Client: This site mixes charged side chains with nonpolar and aromatic patches, so a binder must pair charges while covering greasy surface. The target is BmoB, the glycine betaine monooxygenase reductase subunit of Chromohalobacter israelensis: MTQNFFNPVTTQTWTNGRHNVRCVKVIQETWDVRTFCFMADQPVLFFFKPGQFVTLELEIDGEAVMRSYTISSSPSVPYSFSITVKRLPDGRVSNWLHENLQVGSELVVHGPVGDFNVIDYPADKVLMLSGGVGVTPLMSMTRWFFDTNANVDLQFVHSARTPRDIIFHRELEHIFSRIPDFRLHIVCERGDESGEPWAGFRGYLAQAMLELMVPDYLEREIFCCGPTPYMKAVKQVLKSNGFDMSHYHEESFGATPADVRADVEELAEQAEAEMEAVDTADMLQVEFSNSGKSIRIMPEETVHAAAAKLGLHIPKACGMGICGTCKVKKLAGEVTMEHNGGITEEDEADGYILSCCSTPKSHVAIEF

The starting nanobody, numbered sequentially, is: EVQLVESGGRLVRTGGSLRLSCAASGRTFDYYSMGWFRQAPGKEREVVADISSEGGYTWHADFVKGRFTISRDNAKNTVYLQMNSLKPEDTAVYYCAREDSEYWGEYDHWGQGTQVTVSS

Modelled complex:
């Protein structure tokens, strides 16, 4: 087993593209919110602009699903990156992630991308406005400002339903207690009937409340993320007071402006095309006669992998040529089969191969 | 599976009032923002109003501001649109929709609609 250490001088940074990553940590943030941390198997530096997102490439119930999540971690700690996911009762992807994504899980992500970030819109005075899980891009920005000792006057107004729903509450209080030019305001719509009374602001963010919290809000660069009614309420206050909206930036989770959707679709198509652009000149055809499907594969690929790429499910248990579960009949062609006793000489004489450990030497036809 | 059922649409005279109701099935209603939309013949569907999951944030389109009021009753799993001072231009099919909490700005469930007709 080869150890790979981070060498900050020579370790490569990721770039916008398709990446294989592994979950290395799961953090329960609130009763319904988890943070998932990822690393690559080889050392990689995960630099990005704070506020950017990745898109997960998932398979749920046999269906390919693409879902974008903000990178909630800061690029100041680039040895891993994190996403923060709120579980909703009817949420397909969020529930799947909470139920299936654990330490050791592997997945593919695309990115980093996104125009909602603090790097492209520098300012001396910033106001961050978040509702609910909309805190996640703003948390990435806040961690970045804190970790890099940014010379920024930062006001952060976070809206939550109840005190127990405040995502990152302790860390936000810690960060904002340490920097004189950083101020945090939390608004809860309700108190927590089962817990301590909420001594902070109660209700919903309104103009009078915002004026009390951040009297100079009209002089600030504003970054806003939250549910649609929240963001519309914020914009209504700003526009009604003559705010120059060129200094207002928002992100909507899963918002699909044509350019964002096109970028995600193009990235997925590029990743698929790059896989398909692998040189086919050295490939060998594997035909599955019962299904009528065929595919060209590299000589190093197994017959079982070829079937899987076509959506054909050859049974497999050990994958090492021991158990015989992946046995199929070869009708034509030659393979190299490296088995460990999972097939008899009689079976080989009858044309059977172990698909999980057989690679083509020619065009082959399989009875499957 | 969440189902949304609008009711209350009918013919009314100019200047009249009408209240639309949208009943949601299931036990998850109070987790979601809701919206009212309308679509007149030959026009694109447009948002009329929306409301946050707890009801604290409401928004109304300029063309209905001061005349229409969105509200919700989470105990009854119902969202309302109170429509006052109706105009012929308000004639449309009105739809209730639930905002997708994973894809904000998108709506993942729609009712079948209720027809509102405003006569002169």
């Amino acid at each position: 087993m080869t150890q790979n250490f981070f060498n900050p001088v020579t370790t490569q940074t990721w770039t916008n593209g398709r990446h294989n990553v592994r979950c290395v940590k799961v953090i329960q943030e609130t009763w319904d919110v988890r943070t998932f941390c990822f690393m690559a198997d080889q050392p990689v530096l995960f630099f990005f602009k704070p506020g950017q997102f990745v898109t997960l490439e998932l398979e749920i119930d046999g269906e390919a699903v693409m879902r974008s999540y903000t990178i909630s971690s800061s690029p100041s700690v680039p040895y891993s990156f994190s996403i923060t996911v709120k579980r909703l009762p009817d949420g397909r992807v969020s529930n799947w992630l909470h139920e299936n994504l654990q330490v050791g899980s592997e997945l593919v992500v695309h990115g980093p991308v996104g125009d909602f970030n603090v790097i492209d819109y520098p300012a001396d005075k910033v106001l961050m406005l978040s509702g609910g899980v909309g805190v996640t891009p703003l948390m990435s920005m806040t961690r970045w400002f804190f970790d890099t000792n940014a010379n920024v006057d930062l006001q952060f107004v976070h809206s939550a339903r109840t005190p127990r729903d405040i995502i990152f509450h302790r860390e936000l209080e810690h960060i904002f207690s340490r920097i004189p030019d950083f101020r945090l305001h939390i608004v809860c719509e309700r108190g927590d009937e089962s817990g301590e009374p909420w001594a902070g602001f109660r209700g919903y963010l309104a103009q009078a409340m915002l004026e009390l919290m951040v009297p100079d809000y009209l002089e600030r660069e504003i970054f806003c993320c939250g549910p649609t009614p929240y963001m519309k309420a914020v914009k209504q206050v700003l526009k009604s007071n003559g705010f120059d909206m060129s200094h207002y930036h928002e992100e909507s989770f899963g918002a699909t402006p044509a350019d964002v959707r096109a970028d995600v679709e193009e990235l997925a198509e590029q990743a698929e095309a790059e896989m398909e652009a692998v040189d086919t000149a050295d490939m060998l055809q594997v035909e599955f006669s019962n299904s009528g499907k065929s595919i060209r594969i590299m000589p190093e690929e197994t017959v079982h992998a070829a079937a899987a790429k076509l959506g054909l499910h050859i049974p497999k248990a050990c994958g090492m040529g021991i158990c015989g579960t992946c046995k199929v009949k070869k009708l034509a062609g030659e393979v190299t089969m490296e088995h460990n006793g999972g097939i008899t000489e009689e079976d080989e004489a009858d044309g059977y191969i172990l698909s999980c450990c057989s690679t083509p030497k020619s065009h082959v036809a399989i009875e499957f | 599976e969440v189902q949304l059922v609008e009711s209350g649409g009918r013919l009314v005279r100019t200047g009249g009032s009408l209240r639309l109701s949208c009943a949601a099935s299931g036990r998850t209603f109070d987790y979601y923002s809701m919206g009212w939309f309308r679509q007149a013949p030959g026009k694109e569907r447009e948002v009329v109003a929306d409301i946050s999951s707890e009801g604290g944030y409401t928004w109304h389109a300029d063309f209905v501001k001061g005349r229409f009021t969105i509200s919700r009753d989470n105990a009854k799993n119902t969202v309302y649109l109170q429509m006052n001072s109706l105009k012929p231009e308000d004639t449309a099919v009105y739809y209730c929709a639930r905002e997708d909490s994973e894809y904000w700005g998108e709506y993942d469930h729609w009712g079948q609609g209720t027809q509102v007709t405003v006569s002169s």

Consultant: All structures and binding outcomes here come from computation, not measurement. Each round modifies the incumbent, the best design so far.

Client: What do E54Q and E99T do?

Consultant: They are predicted to be very harmful and are dropped. In CDR2, Gln54 hydrogen-bonds to target Arg190 but loses glutamate's salt bridges to target Arg161 and Arg190. In CDR3, Thr99 loses the hydrogen bond to target Thr228. Either loss could be responsible.

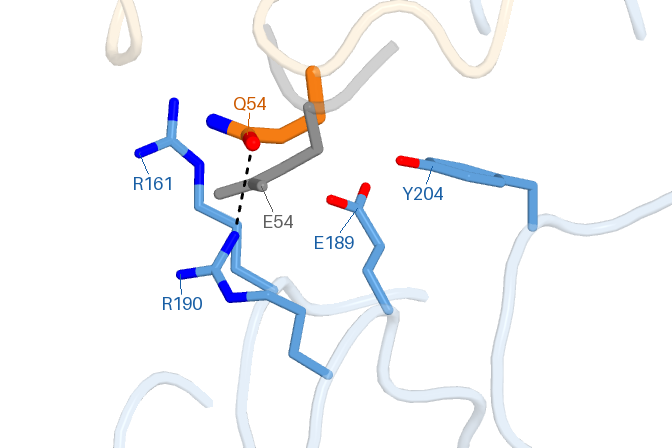
E54Q near target Arg161 and Arg190, with the old side chain gray, the new orange and target residues blue. Throughout, dashed lines are the polar contacts of just the one model drawn; the text goes by what most predictions agree on, which may be fewer bonds.

Client: And R27F, S53D and W104F?

Consultant: They are predicted to be harmless, but the start stays. Phe27 in CDR1 reaches target Asp90, and Phe104 in CDR3 still meets target Val133 and Pro227. Asp53 brings negative charge near target Glu189, possibly offsetting a gain.

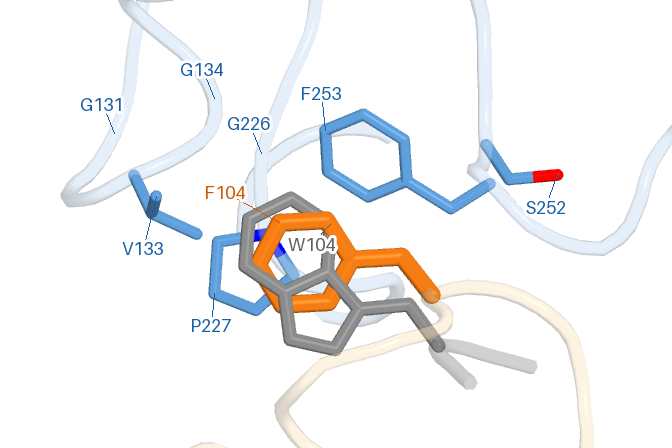
W104F beside target Val133, Pro227 and Phe253.

Client: What about G35S, S53W and Y103H?

Consultant: This is expected to be a slightly stronger binder and becomes the incumbent. Trp53 reaches further than serine, touching target Arg161 and Pro227 and hydrogen-bonding to target Glu189. His103 adds a hydrogen bond to target Arg67, while Ser35 makes no lasting contact. Credit cannot be separated.

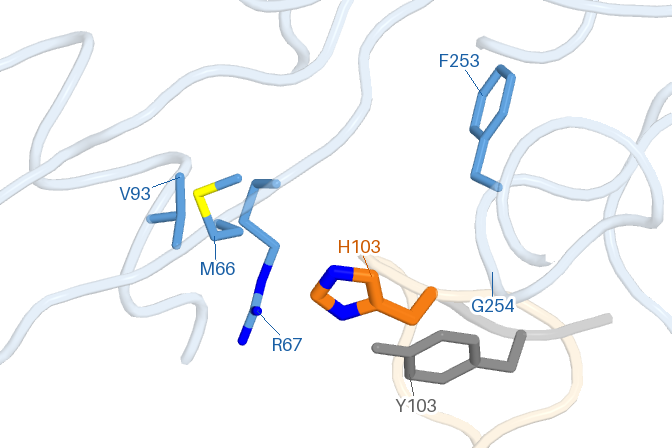
Y103H beside target Arg67.

Client: Y57H alone?

Consultant: A much weaker binder is expected, so Tyr57 stays. Histidine still lies against target Tyr204, Pro229 and Tyr230 but loses the hydrogen bond to target Leu205's backbone. Tyrosine's longer reach probably anchors CDR2.

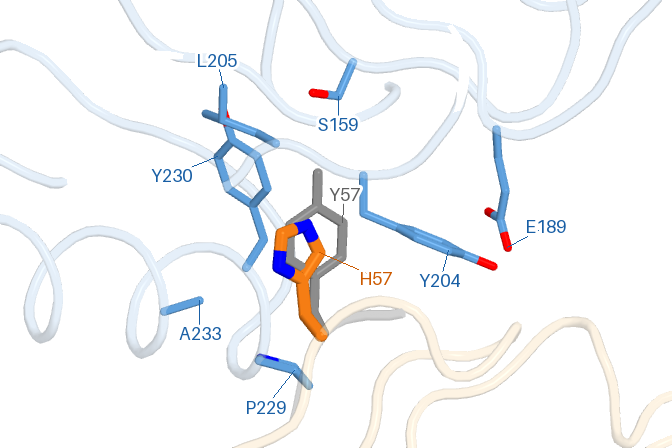
Y57H among target Tyr204, Leu205 and Tyr230.

Client: How does H103M fare?

Consultant: It is predicted to be harmless, without displacing the incumbent. Methionine trades the hydrogen bond to target Arg67 for contact with target Gly254 and Ala255, apparently an even exchange.

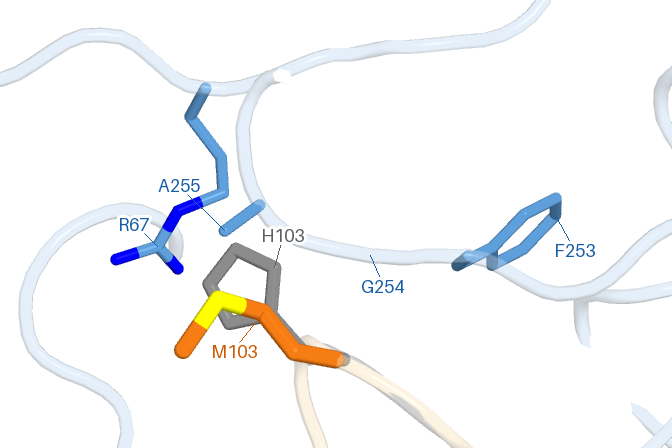
H103M near target Arg67, Gly254 and Ala255.

Client: R27F, S52N and W104F?

Consultant: Predicted binding is about unchanged, so none is kept. Phe27 meets target Asp90, Asn52 preserves serine's contact with target Pro229, and Phe104 gains target Cys225. The pose shifts, and binder Tyr32 loses its hydrogen bond to target Asp90.

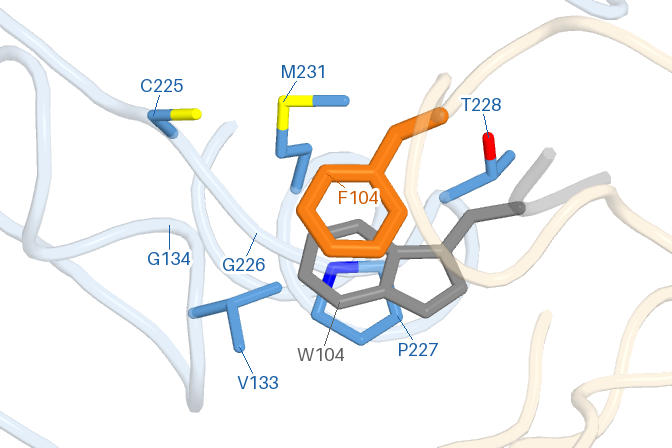
W104F near target Val133 and Cys225.

Client: Suppose R27F and W104F come with Y31W?

Consultant: The trio is predicted to be harmless, and the incumbent stands. Binder Trp31 retains tyrosine's contact with target Pro89 and adds the target's own Trp31, but binder Thr28 lets go of target Pro89 and Asp90, perhaps cancelling any benefit.

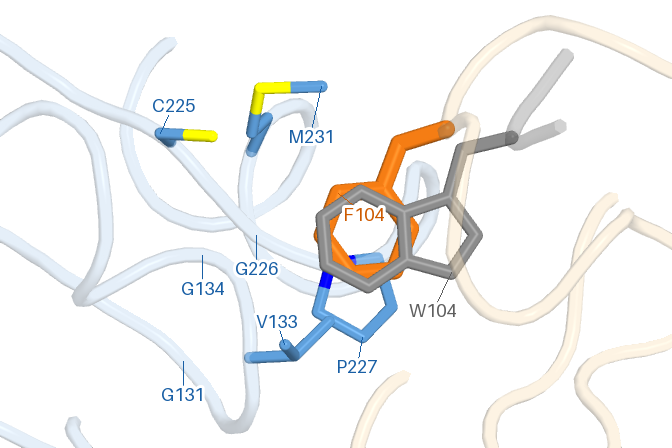
W104F beside target Val133, Gly226 and Pro227.

Client: And W104F by itself?

Consultant: The swap is predicted to be helpful and is kept. The smaller ring exchanges target Phe253 for target Cys225, perhaps fitting this nonpolar patch better. Nearby, binder Asp100 gains a salt bridge to target Arg67, and binder Glu102 a hydrogen bond to target Tyr69. Companion swaps may have masked this benefit earlier.

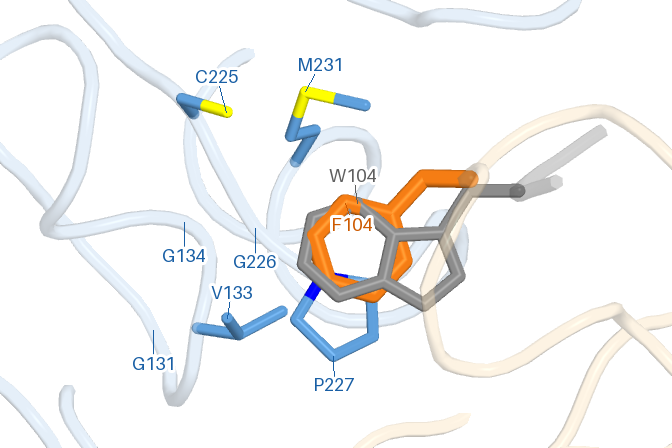
W104F among target Val133, Gly134, Cys225 and Pro227.

Client: What of R27F with S52R?

Consultant: The pair is predicted to be very harmful and is discarded, though the model cannot place this binder reliably enough to read contacts. Ser52 rests against target Pro229, where arginine may be too bulky, but that is conjecture.

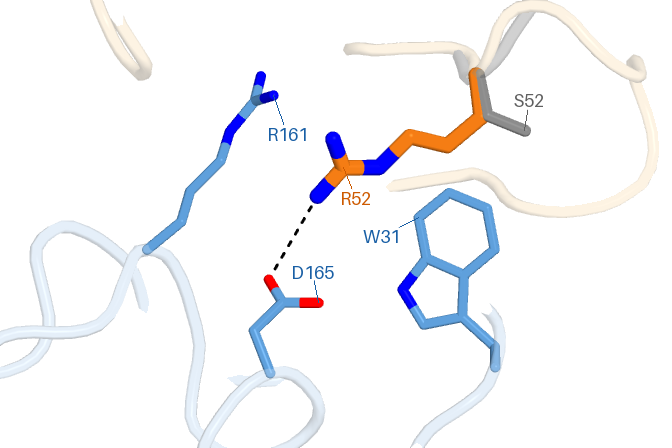
S52R near target Trp31, Arg161 and Asp165, with the old binder overlaid on the new pose.

Client: R27F, S52N and D100E?

Consultant: A weaker binder is expected, so the incumbent remains. Phe27 only grazes target Asp90, Asn52 still meets target Pro229, and Glu100 keeps the bridge to target Arg67. Binder Glu102 loses packing against target Tyr69 and Leu88, but the contacts give no clear cause.

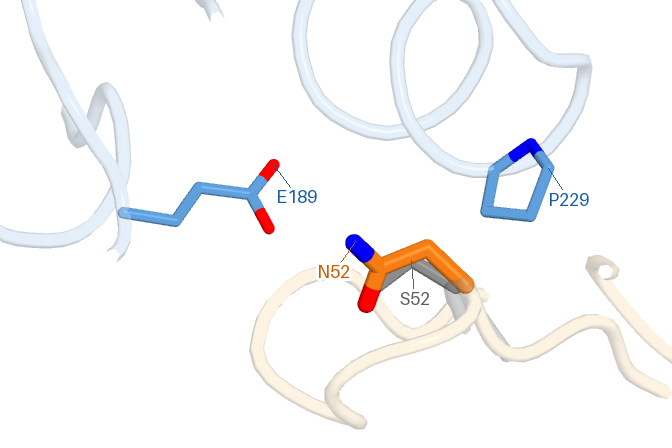
S52N near target Glu189 and Pro229, with the old binder overlaid on the new pose.

Client: Y57K with D100Q?

Consultant: These are predicted to be very harmful and are rejected. Lys57 keeps the hydrogen bond to target Leu205 but loses the ring's contacts with target Tyr204 and Tyr230. Neutral Gln100 forfeits the salt bridge to target Arg67. Both losses plausibly matter.

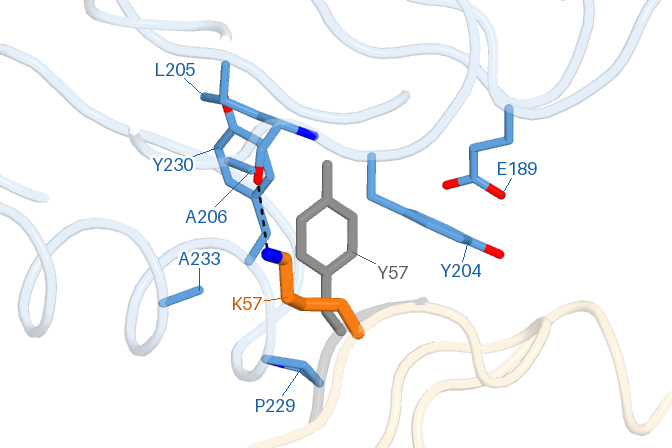
Y57K among target Tyr204, Leu205 and Tyr230.

Client: How about R27F, E54D, G55S and E102D?

Consultant: Together they are predicted to be slightly helpful, and all carry forward. Phe27 touches target Asp90. Asp54 gives up the bridge to target Arg161, keeps target Arg190 and hydrogen-bonds to target Tyr204. Asp102 holds target Arg67 and Tyr69 as glutamate does, and Ser55 has no stable partner. Shorter acids seem sufficient, though no swap is isolated.

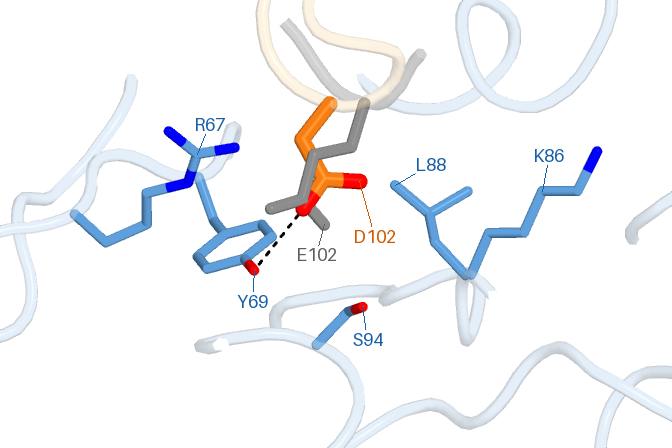
E102D near target Arg67 and Tyr69, with the old binder overlaid on the new pose.

Client: W53Y and T58V?

Consultant: A slightly stronger binder is expected, making this the incumbent. Like tryptophan, Tyr53 lies against target Arg161 and Arg190 and hydrogen-bonds to target Glu189. Binder position 58 stays off the interface, so the contacts leave the gain unexplained.

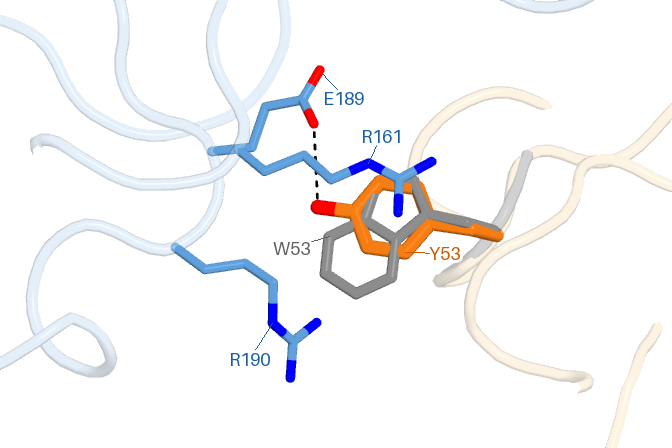
W53Y beside target Arg161, Glu189 and Arg190.

Client: F27R with S101A?

Consultant: The pair is predicted to be harmless but is not adopted. Arg27 gives up only a faint contact with target Asp90, and Ala101 meets target Leu88 as serine does.

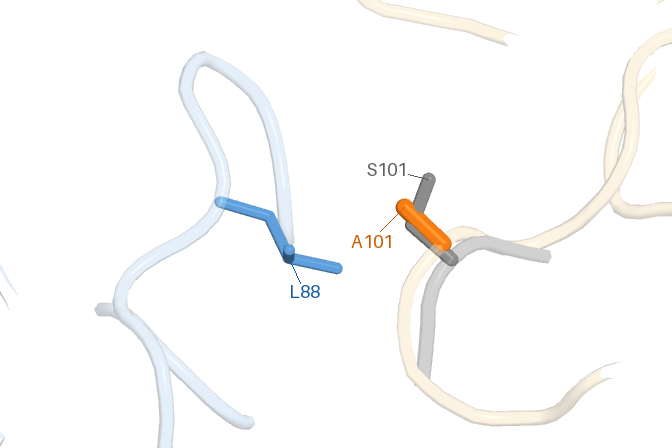
S101A beside target Leu88.

Client: S101A with D102E?

Consultant: Little change in binding is expected, and the incumbent holds. Ala101 stays against target Leu88, while the longer Glu102 preserves the bonds to target Arg67 and Tyr69.

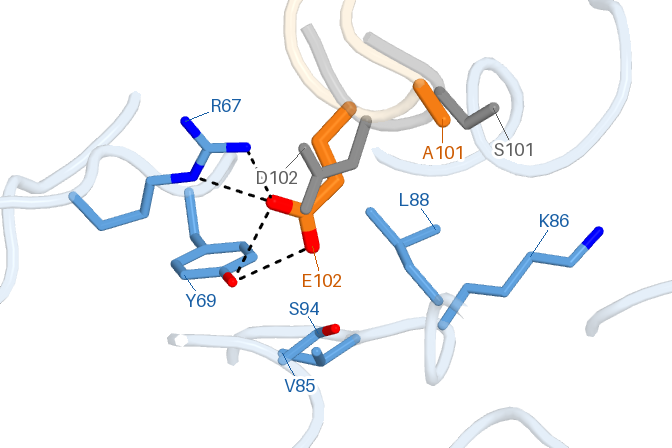
D102E and S101A near target Arg67, Tyr69 and Leu88.

Client: F27R, D102E and E106D?

Consultant: These are predicted to be harmless, and none is retained. Arg27 lacks a steady partner, Glu102 keeps its salt bridge and adds a hydrogen bond to target Lys86's backbone, and either acid at 106 merely brushes target Phe253.

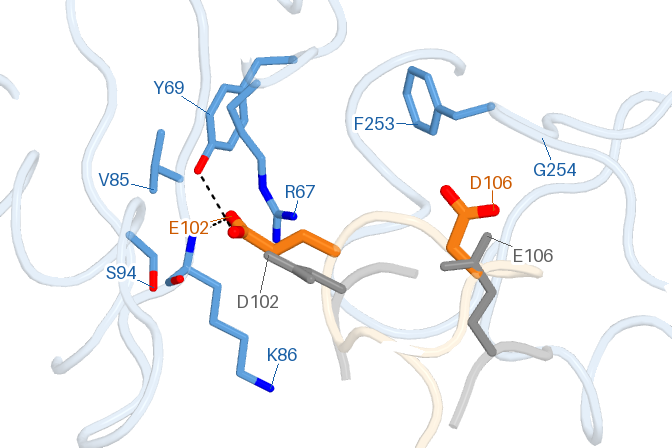
D102E and E106D with target Arg67, Lys86 and Phe253.

Client: F27L, Y53W and D102E?

Consultant: An equally strong binder is expected, leaving the incumbent in place. Leu27 skims target Asp90, Trp53 keeps tyrosine's partners, and Glu102 still pairs with target Arg67, so the chemistry hardly changes.

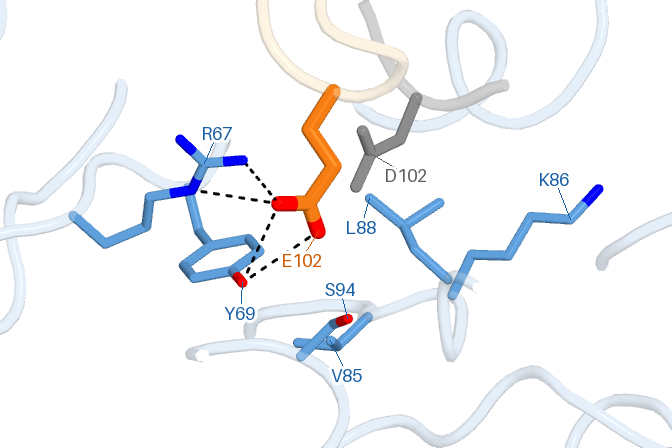
D102E beside target Arg67 and Tyr69.

Client: And S101A alone?

Consultant: It is predicted to be slightly helpful and is kept. Alanine's methyl may suit target Leu88 better than serine's hydroxyl, and binder Tyr31 gains contact with target Leu88 and Arg161. So small a benefit could be hidden in the earlier pairings.

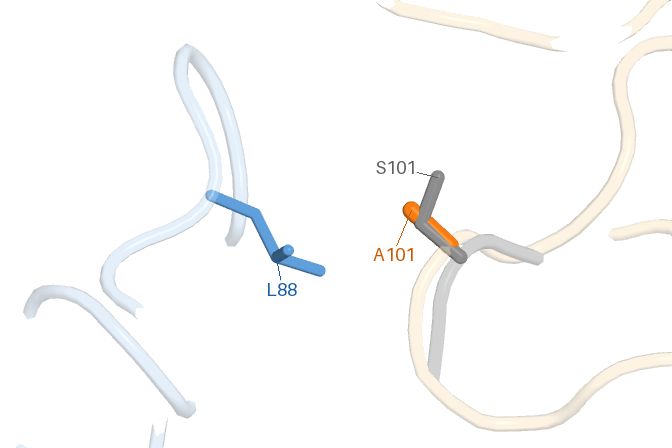
S101A beside target Leu88, with the old binder overlaid on the new pose.

Client: Which design is best overall?

Consultant: That one, carrying R27F, G35S, S53Y, E54D, G55S, T58V, S101A, E102D, Y103H and W104F. It is expected to be a much stronger binder than the start, with a confidently modelled interface: EVQLVESGGRLVRTGGSLRLSCAASGFTFDYYSMSWFRQAPGKEREVVADISYDSGYVWHADFVKGRFTISRDNAKNTVYLQMNSLKPEDTAVYYCAREDADHFGEYDHWGQGTQVTVSS

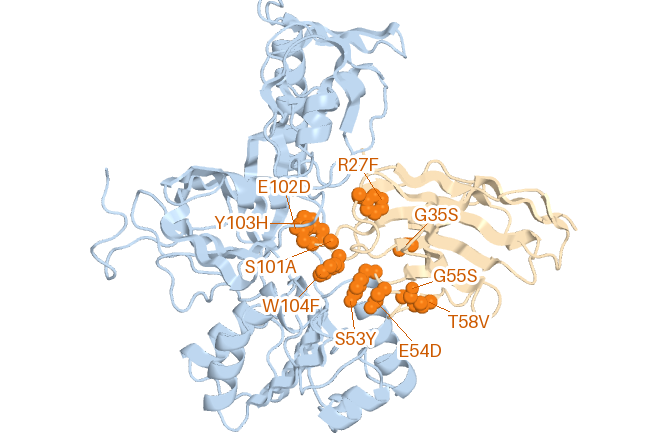
The final complex, with the target pale blue, the binder pale orange and changed side chains as orange spheres.

Client: So what does this target want?

Consultant: In CDR2, the predictions favor Tyr57, whose ring meets target Tyr204 and Tyr230 while it hydrogen-bonds to target Leu205. They also favor a small residue at 52, a hydrogen-bonding aromatic at 53 and an acid at 54, although that evidence comes from combined swaps.

In CDR3, they favor phenylalanine over tryptophan at 104, alanine at 101 against target Leu88, Glu99 beside target Thr228, and acids at 100 and 102 facing target Arg67. Binder positions 27 and 103 tolerate variety, and 102 accepts either acid.

They argue most clearly against replacing Tyr57 and, less certainly, against arginine at 52, lengthening Asp100, or neutralizing the acids at 54, 99 and 100.